# Supplementary Note: Side-Chain Swaps at the Interface of a Minibinder and an MSS4-like Protein

## The starting design and how it sits

The starting design is a 72-residue minibinder placed against a *Penaeus* protein annotated as a putative guanine nucleotide exchange factor, MSS4-like. The sequence shown may be one domain of it.

Target sequence: MADTNCLVREGQNSCVVKCIHCESRVLSPQSATFLSQSHALPTPTQPKDQPSPNTEDLGEWWVVDDMFTFDNIGFSHTVGSTKYLVCADCERGPVGWHDNTTKKSYVALARVKHT

Starting design: QNIIREILEELDDYEIRIKKFEDGHFLIIFKRDEEAERIVLEILRKFGVEIEIEYKGDYIIFILKNISFFAN

Co-folded model of the target and the binder:
């Protein structure tokens, strides 16, 4: 079983980060910084008739400071001070979130594939 | 200075997809919308970026060329 230590090298992602569903490349190796921090992210499937999304607390993130760092990424419309990240090719997600205040993006390790 | 950040800030109500290629060109992709297209064009002209425009289904694709976006 691979754990987070195998995925992090000198504070950065050691592997390519890809969409789980279509394998679109999201991040190249050594392009994002690891962060251990609890943050709620909407679940991938939301009932259409709910006024607010179901969320899941996730604890491990790839932090991206410069949006040009992404290889392929999609951004949702703004919700509060946040945009959600989705796959640029298959549109599935959210795989992370973007903070409109700090301009940082956070890709959830649990929502992506590492290769 | 950062074109992508400005586009994201001005297009709060829109979904945007971004694709980067190894030769340095960049795609900005969203569903066609007259207002969103106007906003993006104004931003791209402000930064003086060489662009091409393609259409695919319901989407408009802005192709940004010759952008240096890494200090490495």
């Amino acid at each position: 079983m691979a754990d987070t230590n195998c995925l992090v090298r000198e504070g950065q992602n050691s592997c390519v980060v890809k969409c789980i569903h279509c394998e679109s490349r999201v991040l190249s190796p050594q392009s994002a910084t690891f962060l251990s921090q609890s943050h709620a992210l909407p679940t991938p499937t939301q009932p259409k008739d709910q006024p607010s999304p179901n969320t899941e607390d996730l604890g491990e993130w790839w932090v991206v400071d410069d949006m040009f760092t992404f290889d392929n990424i999609g951004f949702s419309h703004t919700v509060g001070s946040t945009k959600y990240l989705v796959c640029a090719d298959c549109e599935r997600g959210p795989v992370g979130w973007h903070d409109n205040t700090t301009k940082k993006s956070y890709v959830a390790l649990a929502r992506v594939k590492h290769t | 200075q950062n074109i992508i950040r400005e586009i994201l800030e001005e297009l709060d109500d829109y979904e945007i997809r971004i694709k980067k290629f190894e030769d340095g060109h960049f795609l900005i992709i969203f569903k066609r919308d007259e207002e969103a297209e106007r906003i993006v064009l104004e931003i791209l002209r402000k930064f003086g970026v060489e662009i091409e425009i393609e259409y695919k289904g319901d989407y408009i694709i802005f192709i940004l060329k010759n952008i240096s976006f890494f200090a490495n």

In the modelled complex, two parts of the binder do most of the work. Its first helix lies over the target's M67, F68, F75 and K103, with I4 and L8 on the hydrophobic residues and E9 in a salt bridge with K103. Its first strand pairs with a target strand through backbone hydrogen bonds, I16 to F75 and I18 to I73. Charged side chains flank that pairing: the binder's R17, K19 and K20 form salt bridges with the target's E91, D89 and D71. Further along the binder, F26, F69 and F70 gather around the target's F68.

Every structure and every effect described here is computed by a structure prediction model, and no experiment has tested any of them. Each variant is built on the working design, meaning the best one so far, and is compared with it.

## Helix 1 beside M67 and K103

The first variant is I3V/R5E, both on helix 1. In the starting design I3 has no steady contact with the target, while R5 lies against M67 and K103. The variant is more likely to bind, by the model, and becomes the working design. E5 still rests against K103, and V3 now grazes F68. A likely reason is charge: R5 placed a positive group beside the positive K103, and glutamate replaces it with a negative one.

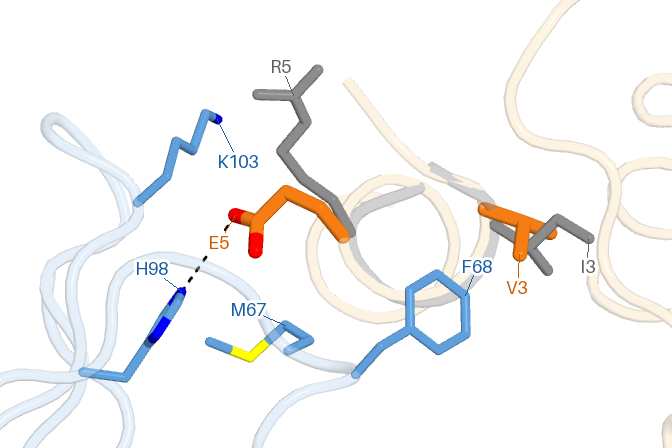
Close-up of I3V/R5E near the target's M67, F68, H98 and K103, with old side chains in gray, new ones in orange and target residues in blue. Only one of the repeated predictions is pictured each time, with dashes for its possible hydrogen bonds; a bond that most other predictions lack is treated as absent in the text.

The next variant is E9I/K19L/I67L. E9 forms a salt bridge with K103, K19 forms one with D89 and a hydrogen bond with N72, and I67 sits against F68. Predicted affinity decreases greatly, so the working design stays. I9 and L19 still touch K103 and N72, but only as uncharged neighbors, and L67 keeps its place on F68. The loss of two salt bridges probably matters, though the three swaps cannot be separated.

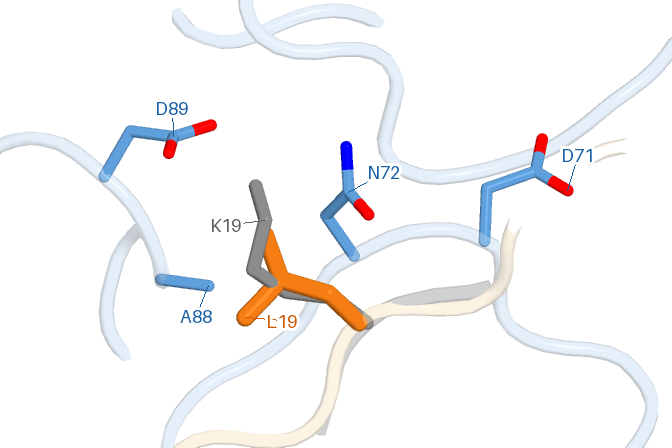
Close-up of K19L near the target's D71, N72, A88 and D89.

E9P/D12A/F26Y returns to E9 and its salt bridge with K103. D12, in the loop after the helix, bonds to T78 through both backbone and side chain, and F26 lies on F68. This variant is far less likely to bind, by the model, and is not carried forward. P9 only brushes K103, and A12 keeps just the backbone bond to T78. Y26 stays on F68 and adds a hydrogen bond to its backbone, so the fall more plausibly comes from the polar contacts lost at positions 9 and 12.

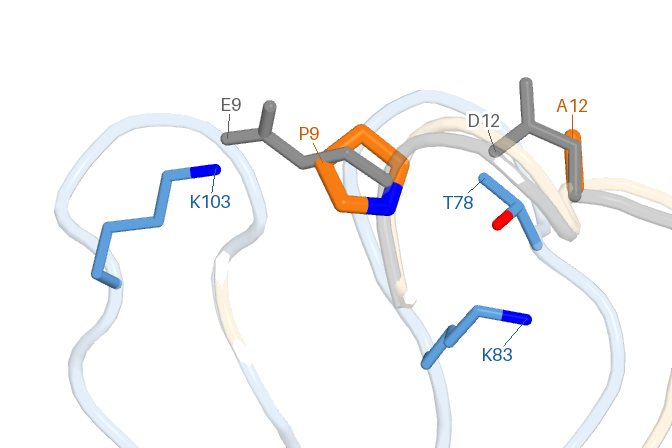
Close-up of E9P/D12A near the target's T78, K83 and K103.

In E5K/E9R/F26L, two swaps fall on the glutamates facing K103 and the third on F26, which covers F68. Predicted affinity is far lower, and the working design is unchanged. None of the three new residues holds a steady contact with the target, and N2 also loses its hold on D66 and F68. Repulsion between K103 and two new positive side chains is a reasonable explanation, although F26L may contribute.

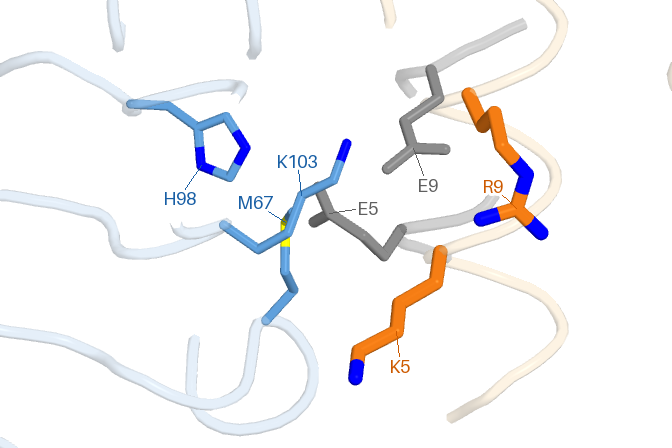
Close-up of E5K/E9R near the target's M67, H98 and K103.

## Strand 1 and the loop that leads into it

I16T/K20Y moves to strand 1. I16 pairs with F75 through its backbone, and K20 does the same with D71, while its side chain forms a salt bridge with D71 and a hydrogen bond to the backbone of F68. The variant is less likely to bind, by the model, and the working design stays. Both backbone pairings survive, and Y20 still leans on D71. What disappears is the salt bridge, which an uncharged tyrosine cannot make, and that may account for the drop.

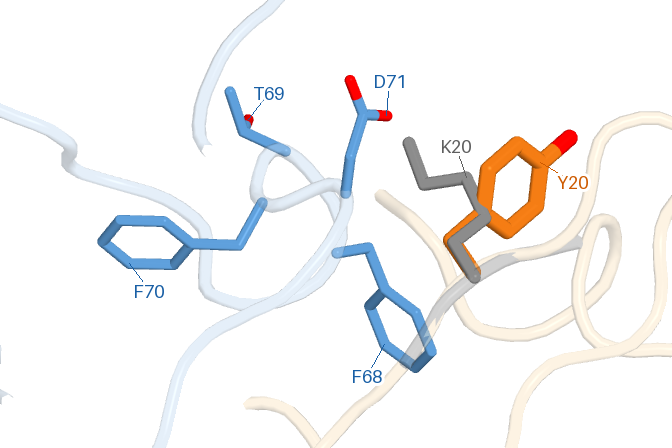
Close-up of K20Y near the target's F68, T69, F70 and D71.

V3L/E5Q/I16Q combines two helix positions with one on the strand. V3 grazes F68, E5 rests against K103, and I16 contributes its backbone pairing with F75. Predicted affinity decreases greatly, and the variant is set aside. The contacts hardly show why: L3 and Q5 touch what their predecessors touched, and Q16 even gains contact with F75. One possibility is that Q5, though similar in size to glutamate, no longer offers K103 a negative charge.

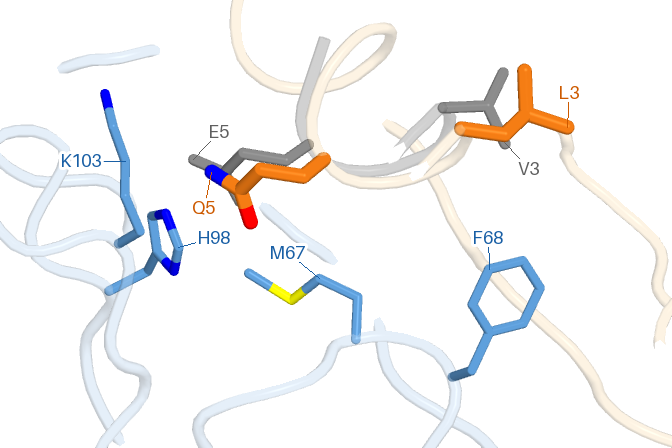
Close-up of V3L/E5Q near the target's M67, F68, H98 and K103.

E15F/I16Y/R17D changes three neighbors in a row. E15 sits against S76, I16 pairs with F75, and R17 covers G74 and A88 while forming a salt bridge with E91. By the model, this variant is far less likely to bind, and the working design stands. The prediction does not settle on a placement for the three new residues, so there are no contacts to compare. R17D does turn an attraction to E91 into a likely repulsion, but its share of the loss is unknown.

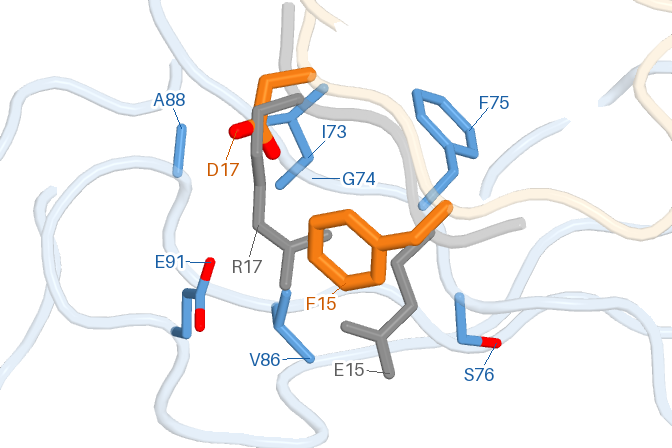
Close-up of E15F/R17D near the target's I73, G74, F75, S76, V86, A88 and E91.

N2H/I18V pairs the start of the chain with the middle of strand 1. N2 has a hydrogen bond to D66 and contact with F68, and I18 pairs with I73 while its side chain covers F75. Predicted affinity is lower, and the swaps are not kept. V18 retains the contacts of I18, whereas H2 only skims D66 and leaves F68. The visible loss is therefore at position 2, though the smaller V18 may also fill its space less well.

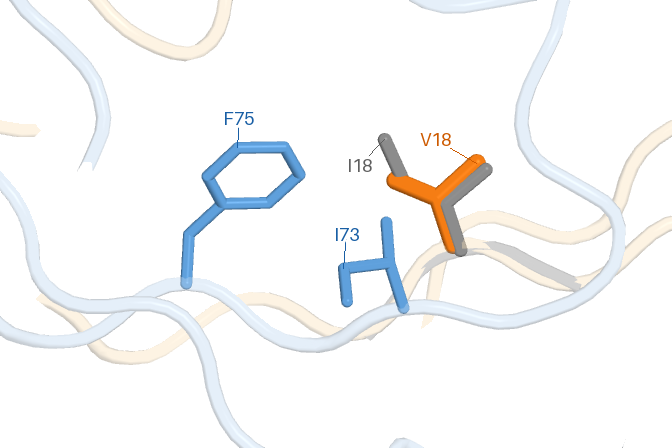
Close-up of I18V near the target's I73 and F75.

E5W/K19A replaces one charged residue on the helix and one on the strand. E5 rests against K103, and K19 holds N72 and D89, the latter by a salt bridge. The outcome is a large decrease in predicted affinity, and the working design remains. W5 covers both M67 and K103, so contact area is not what position 5 lacks. A19 merely grazes D71 and N72, and losing the charges that face K103 and D89 is the likelier cause.

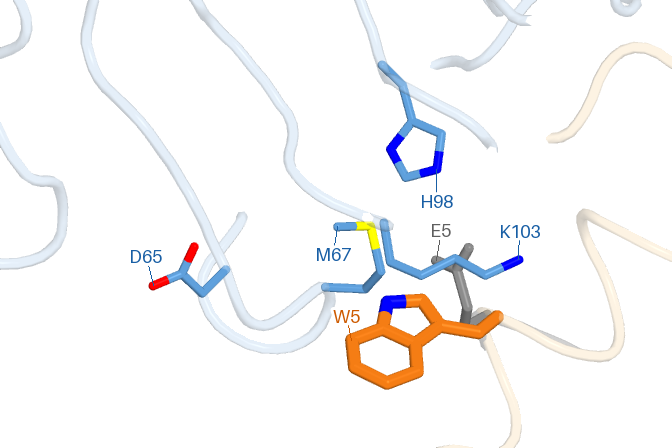
Close-up of E5W near the target's D65, M67, H98 and K103.

D13S/Y14M concerns the loop between helix and strand. D13 lightly meets H77, and Y14 has only slight contact with F75, S76, H77 and K83. Predicted affinity is essentially unchanged, so the working design is kept. S13 and M14 make the same light contacts as before. With so little resting on these side chains, their chemistry probably counts for little here.

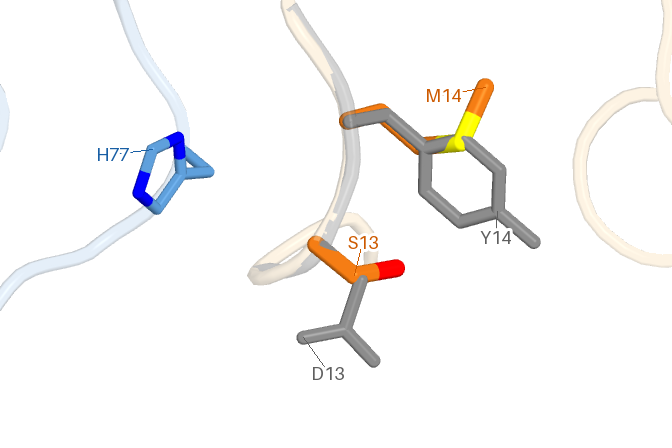
Close-up of D13S/Y14M near the target's H77.

## The hydrophobic ground around F68 and F75

E5A/I18N/F26N places three swaps across the interface. E5 rests against K103, I18 covers F75, and F26 covers F68. The variant is far less likely to bind, by the model, and is dropped. A5 and N26 keep some contact with their old neighbors. N18 keeps its backbone pairing with I73 and gains a hydrogen bond to the backbone of M67, but it gives up F75. A polar side chain is probably a poor substitute on this hydrophobic ground, though the loss of E5's charge could also weigh.

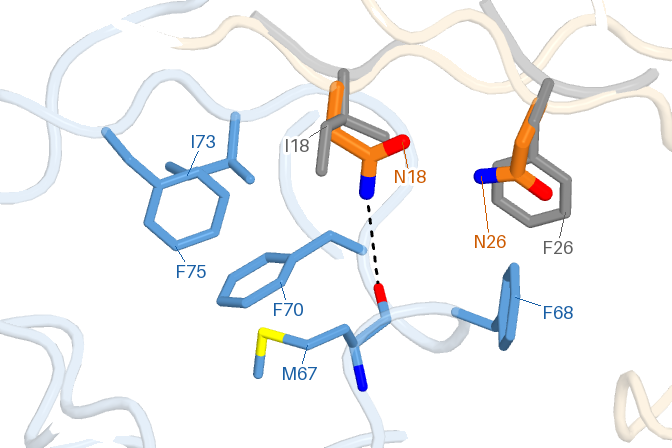
Close-up of I18N/F26N near the target's M67, F68, F70, I73 and F75.

E9P/D13I/I67Q touches helix, loop and the far end of the chain. E9 forms its salt bridge with K103, D13 lightly meets H77, and I67 lies on F68. Predicted affinity decreases greatly, and the working design stays. P9 just reaches K103, I13 behaves much as D13 did, and Q67 has no steady contact at all. The missing salt bridge and the uncovered F68 are both plausible causes, and this variant cannot rank them.

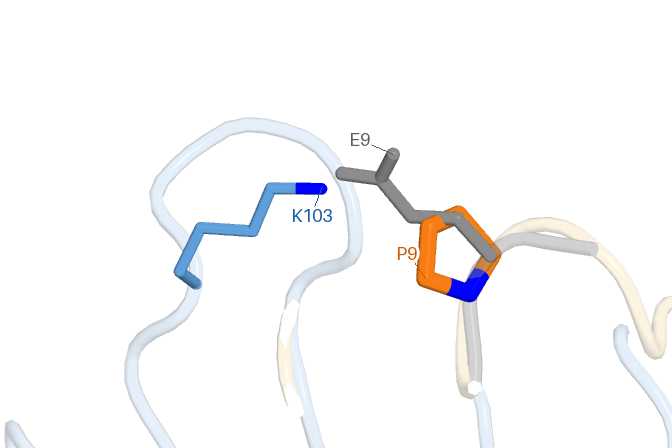
Close-up of E9P near the target's K103.

I16W/F26Y enlarges one residue and adds a hydroxyl to another. I16 pairs with F75 through its backbone, and F26 sits on F68. Predicted affinity is far lower, and neither swap is retained. Yet W16 keeps the pairing and adds contact with F75, while Y26 stays on F68 and bonds to its backbone. The contacts do not explain the fall well; tryptophan's bulk may strain the fit, since nearby bonds from D12 and K19 shift or vanish.

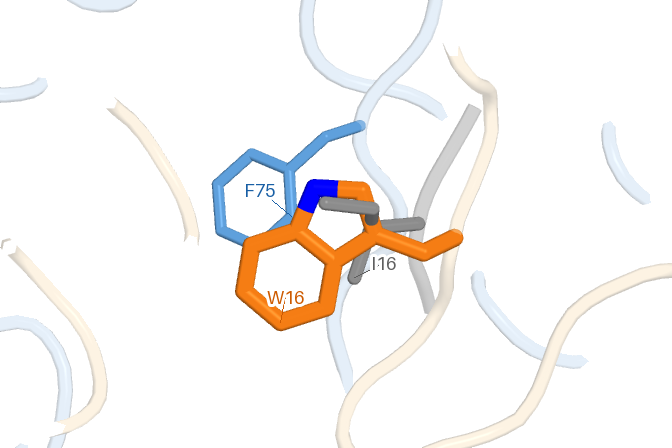
Close-up of I16W near the target's F75.

N2F/E5Y puts aromatic residues at two positions near the start of the chain. N2 has its hydrogen bond to D66 and its contact with F68, and E5 rests against K103. By the model, the variant is far less likely to bind, and the working design holds. F2 finds no steady partner. Y5 covers M67 and K103 and bonds to the backbone of D65 and M67, but it brings no negative charge, which may be what K103 calls for.

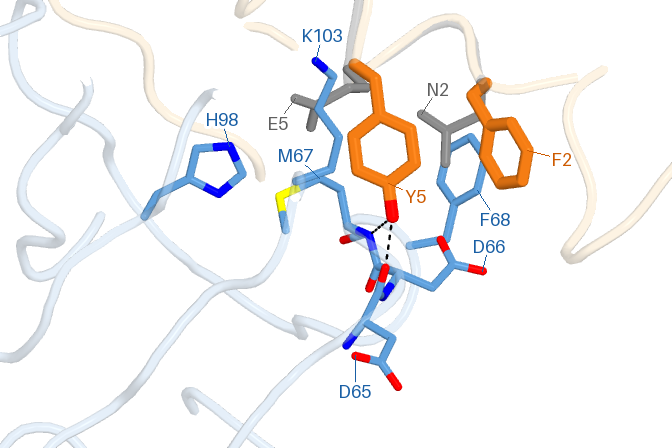
Close-up of N2F/E5Y near the target's D65, D66, M67, F68, H98 and K103.

K19T/I67V shortens two side chains. K19 bonds with N72 and forms a salt bridge with D89, and I67 lies on F68. Predicted affinity decreases, and the working design is unchanged. T19 keeps the hydrogen bond to N72, and V67 stays on F68. The salt bridge with D89 is the clear loss, which suggests that the charge at position 19 matters beyond the bond to N72.

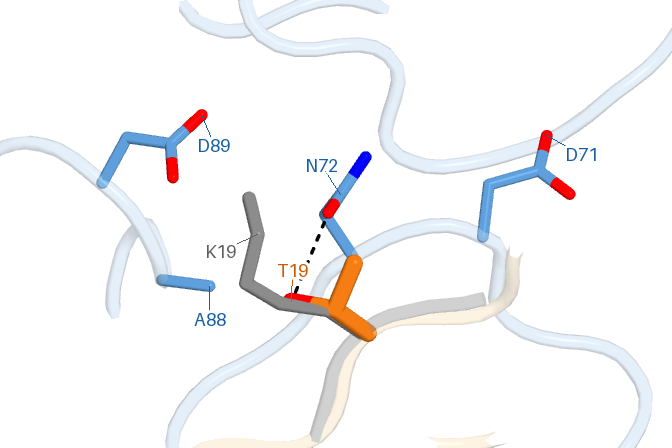
Close-up of K19T near the target's D71, N72, A88 and D89.

## Reshaping the hydrophobic face, and positions beyond it

I4L/I16V/I18L exchanges one aliphatic residue for another at three positions. I4 covers M67 and F68, I16 pairs with F75, and I18 pairs with I73 and covers F75. The variant is more likely to bind, by the model, and becomes the new working design. L4 and V16 keep the earlier contacts, and L18 now reaches I73 as well as F75. K19 loses its bond to N72, so the gain is not uniform. A better hydrophobic fit is the likely reason, with credit shared among the three.

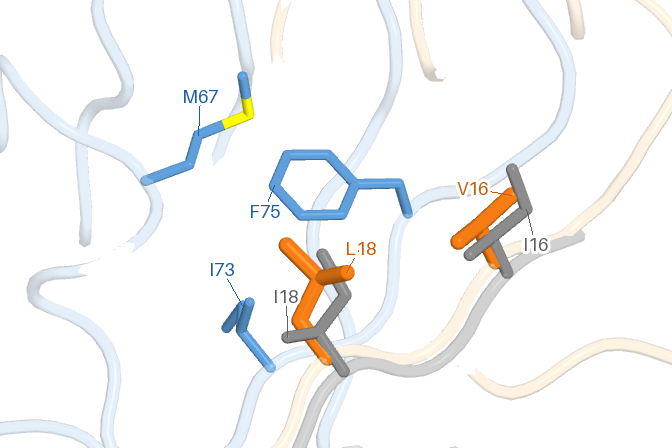
Close-up of I16V/I18L near the target's M67, I73 and F75.

E42R/A71Q lies away from the contact surface: neither E42, on the second helix, nor A71, near the chain's end, has a steady contact with the target. Predicted affinity stays about the same, and the working design is kept. R42 and Q71 make no steady contact either, which fits the lack of effect.

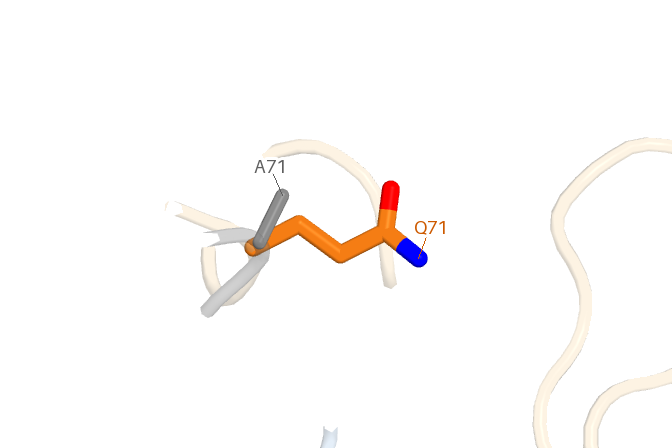
Close-up of A71Q, with no target residue near enough to be drawn.

L8F/K19R/L64A begins with L8, which covers M67, F75 and K83. K19 has its salt bridge with D89, and L64 lies on F68. Predicted affinity is far lower, and the working design stays in place. F8 touches the same residues as L8, and R19 keeps the salt bridge while regaining a bond to N72. A64 is too small to hold F68, and F70 leaves it too, so a poorly covered F68 is a likely cause, though not an isolated one.

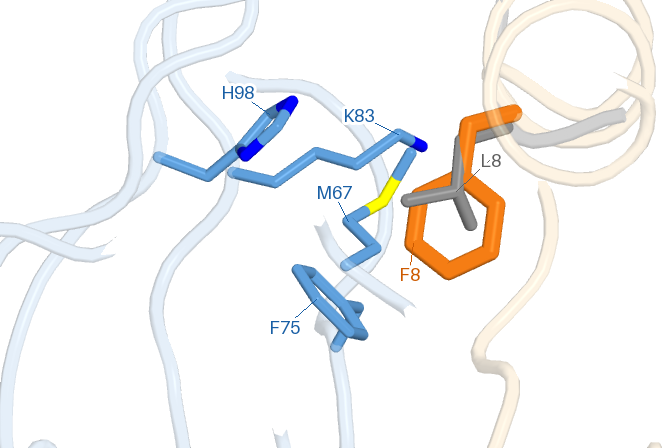
Close-up of L8F near the target's M67, F75, K83 and H98.

## The final design

The best design overall is the starting sequence with I3V/R5E and I4L/I16V/I18L. Its predicted affinity is far higher than that of the start.

Final design: QNVLEEILEELDDYEVRLKKFEDGHFLIIFKRDEEAERIVLEILRKFGVEIEIEYKGDYIIFILKNISFFAN

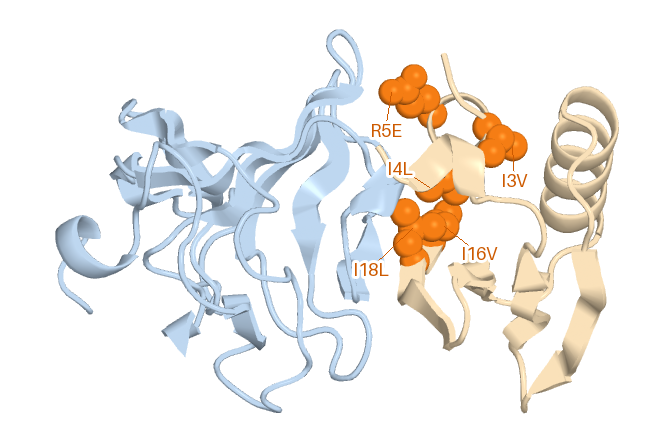
The whole final complex, with the target in pale blue, the binder in pale orange and the side chains that differ from the start as orange spheres.

## What this target wants from a binder

The predictions favor a binder that matches charge at the edges and stays hydrophobic in the middle. Swaps were always made in company, so each lesson below is a tendency rather than a proven effect of one residue.

Near the target's K103, binder positions 5 and 9 favor glutamate. Arginine at 5 gave way to it in an improved variant, and every later replacement at either position, whether positive, neutral or aromatic, came with a lower prediction. Along strand 1, positive side chains suit the acidic residues opposite: R17 for E91, K19 for D89 and K20 for D71. Even arginine at 19, which keeps the charge, appeared only in a losing combination, so lysine remains the safer choice.

The target's M67, F68, I73 and F75 call for hydrophobic cover. Leucine serves at binder positions 4, 8 and 18, and valine at 16, where polar or bulky aromatic residues accompanied losses. F26, L64 and I67 cover F68 and are best left alone. N2 and D12 seem worth keeping for their bonds to D66 and T78.

Positions 13 and 14 tolerated a paired change, as did 42 and 71, so these are the freer places to vary. The things to avoid are positive charge facing K103, lost charge facing D71, D89 or E91, and the assumption that more contact means tighter binding: several variants gained contacts and were still predicted to bind less well.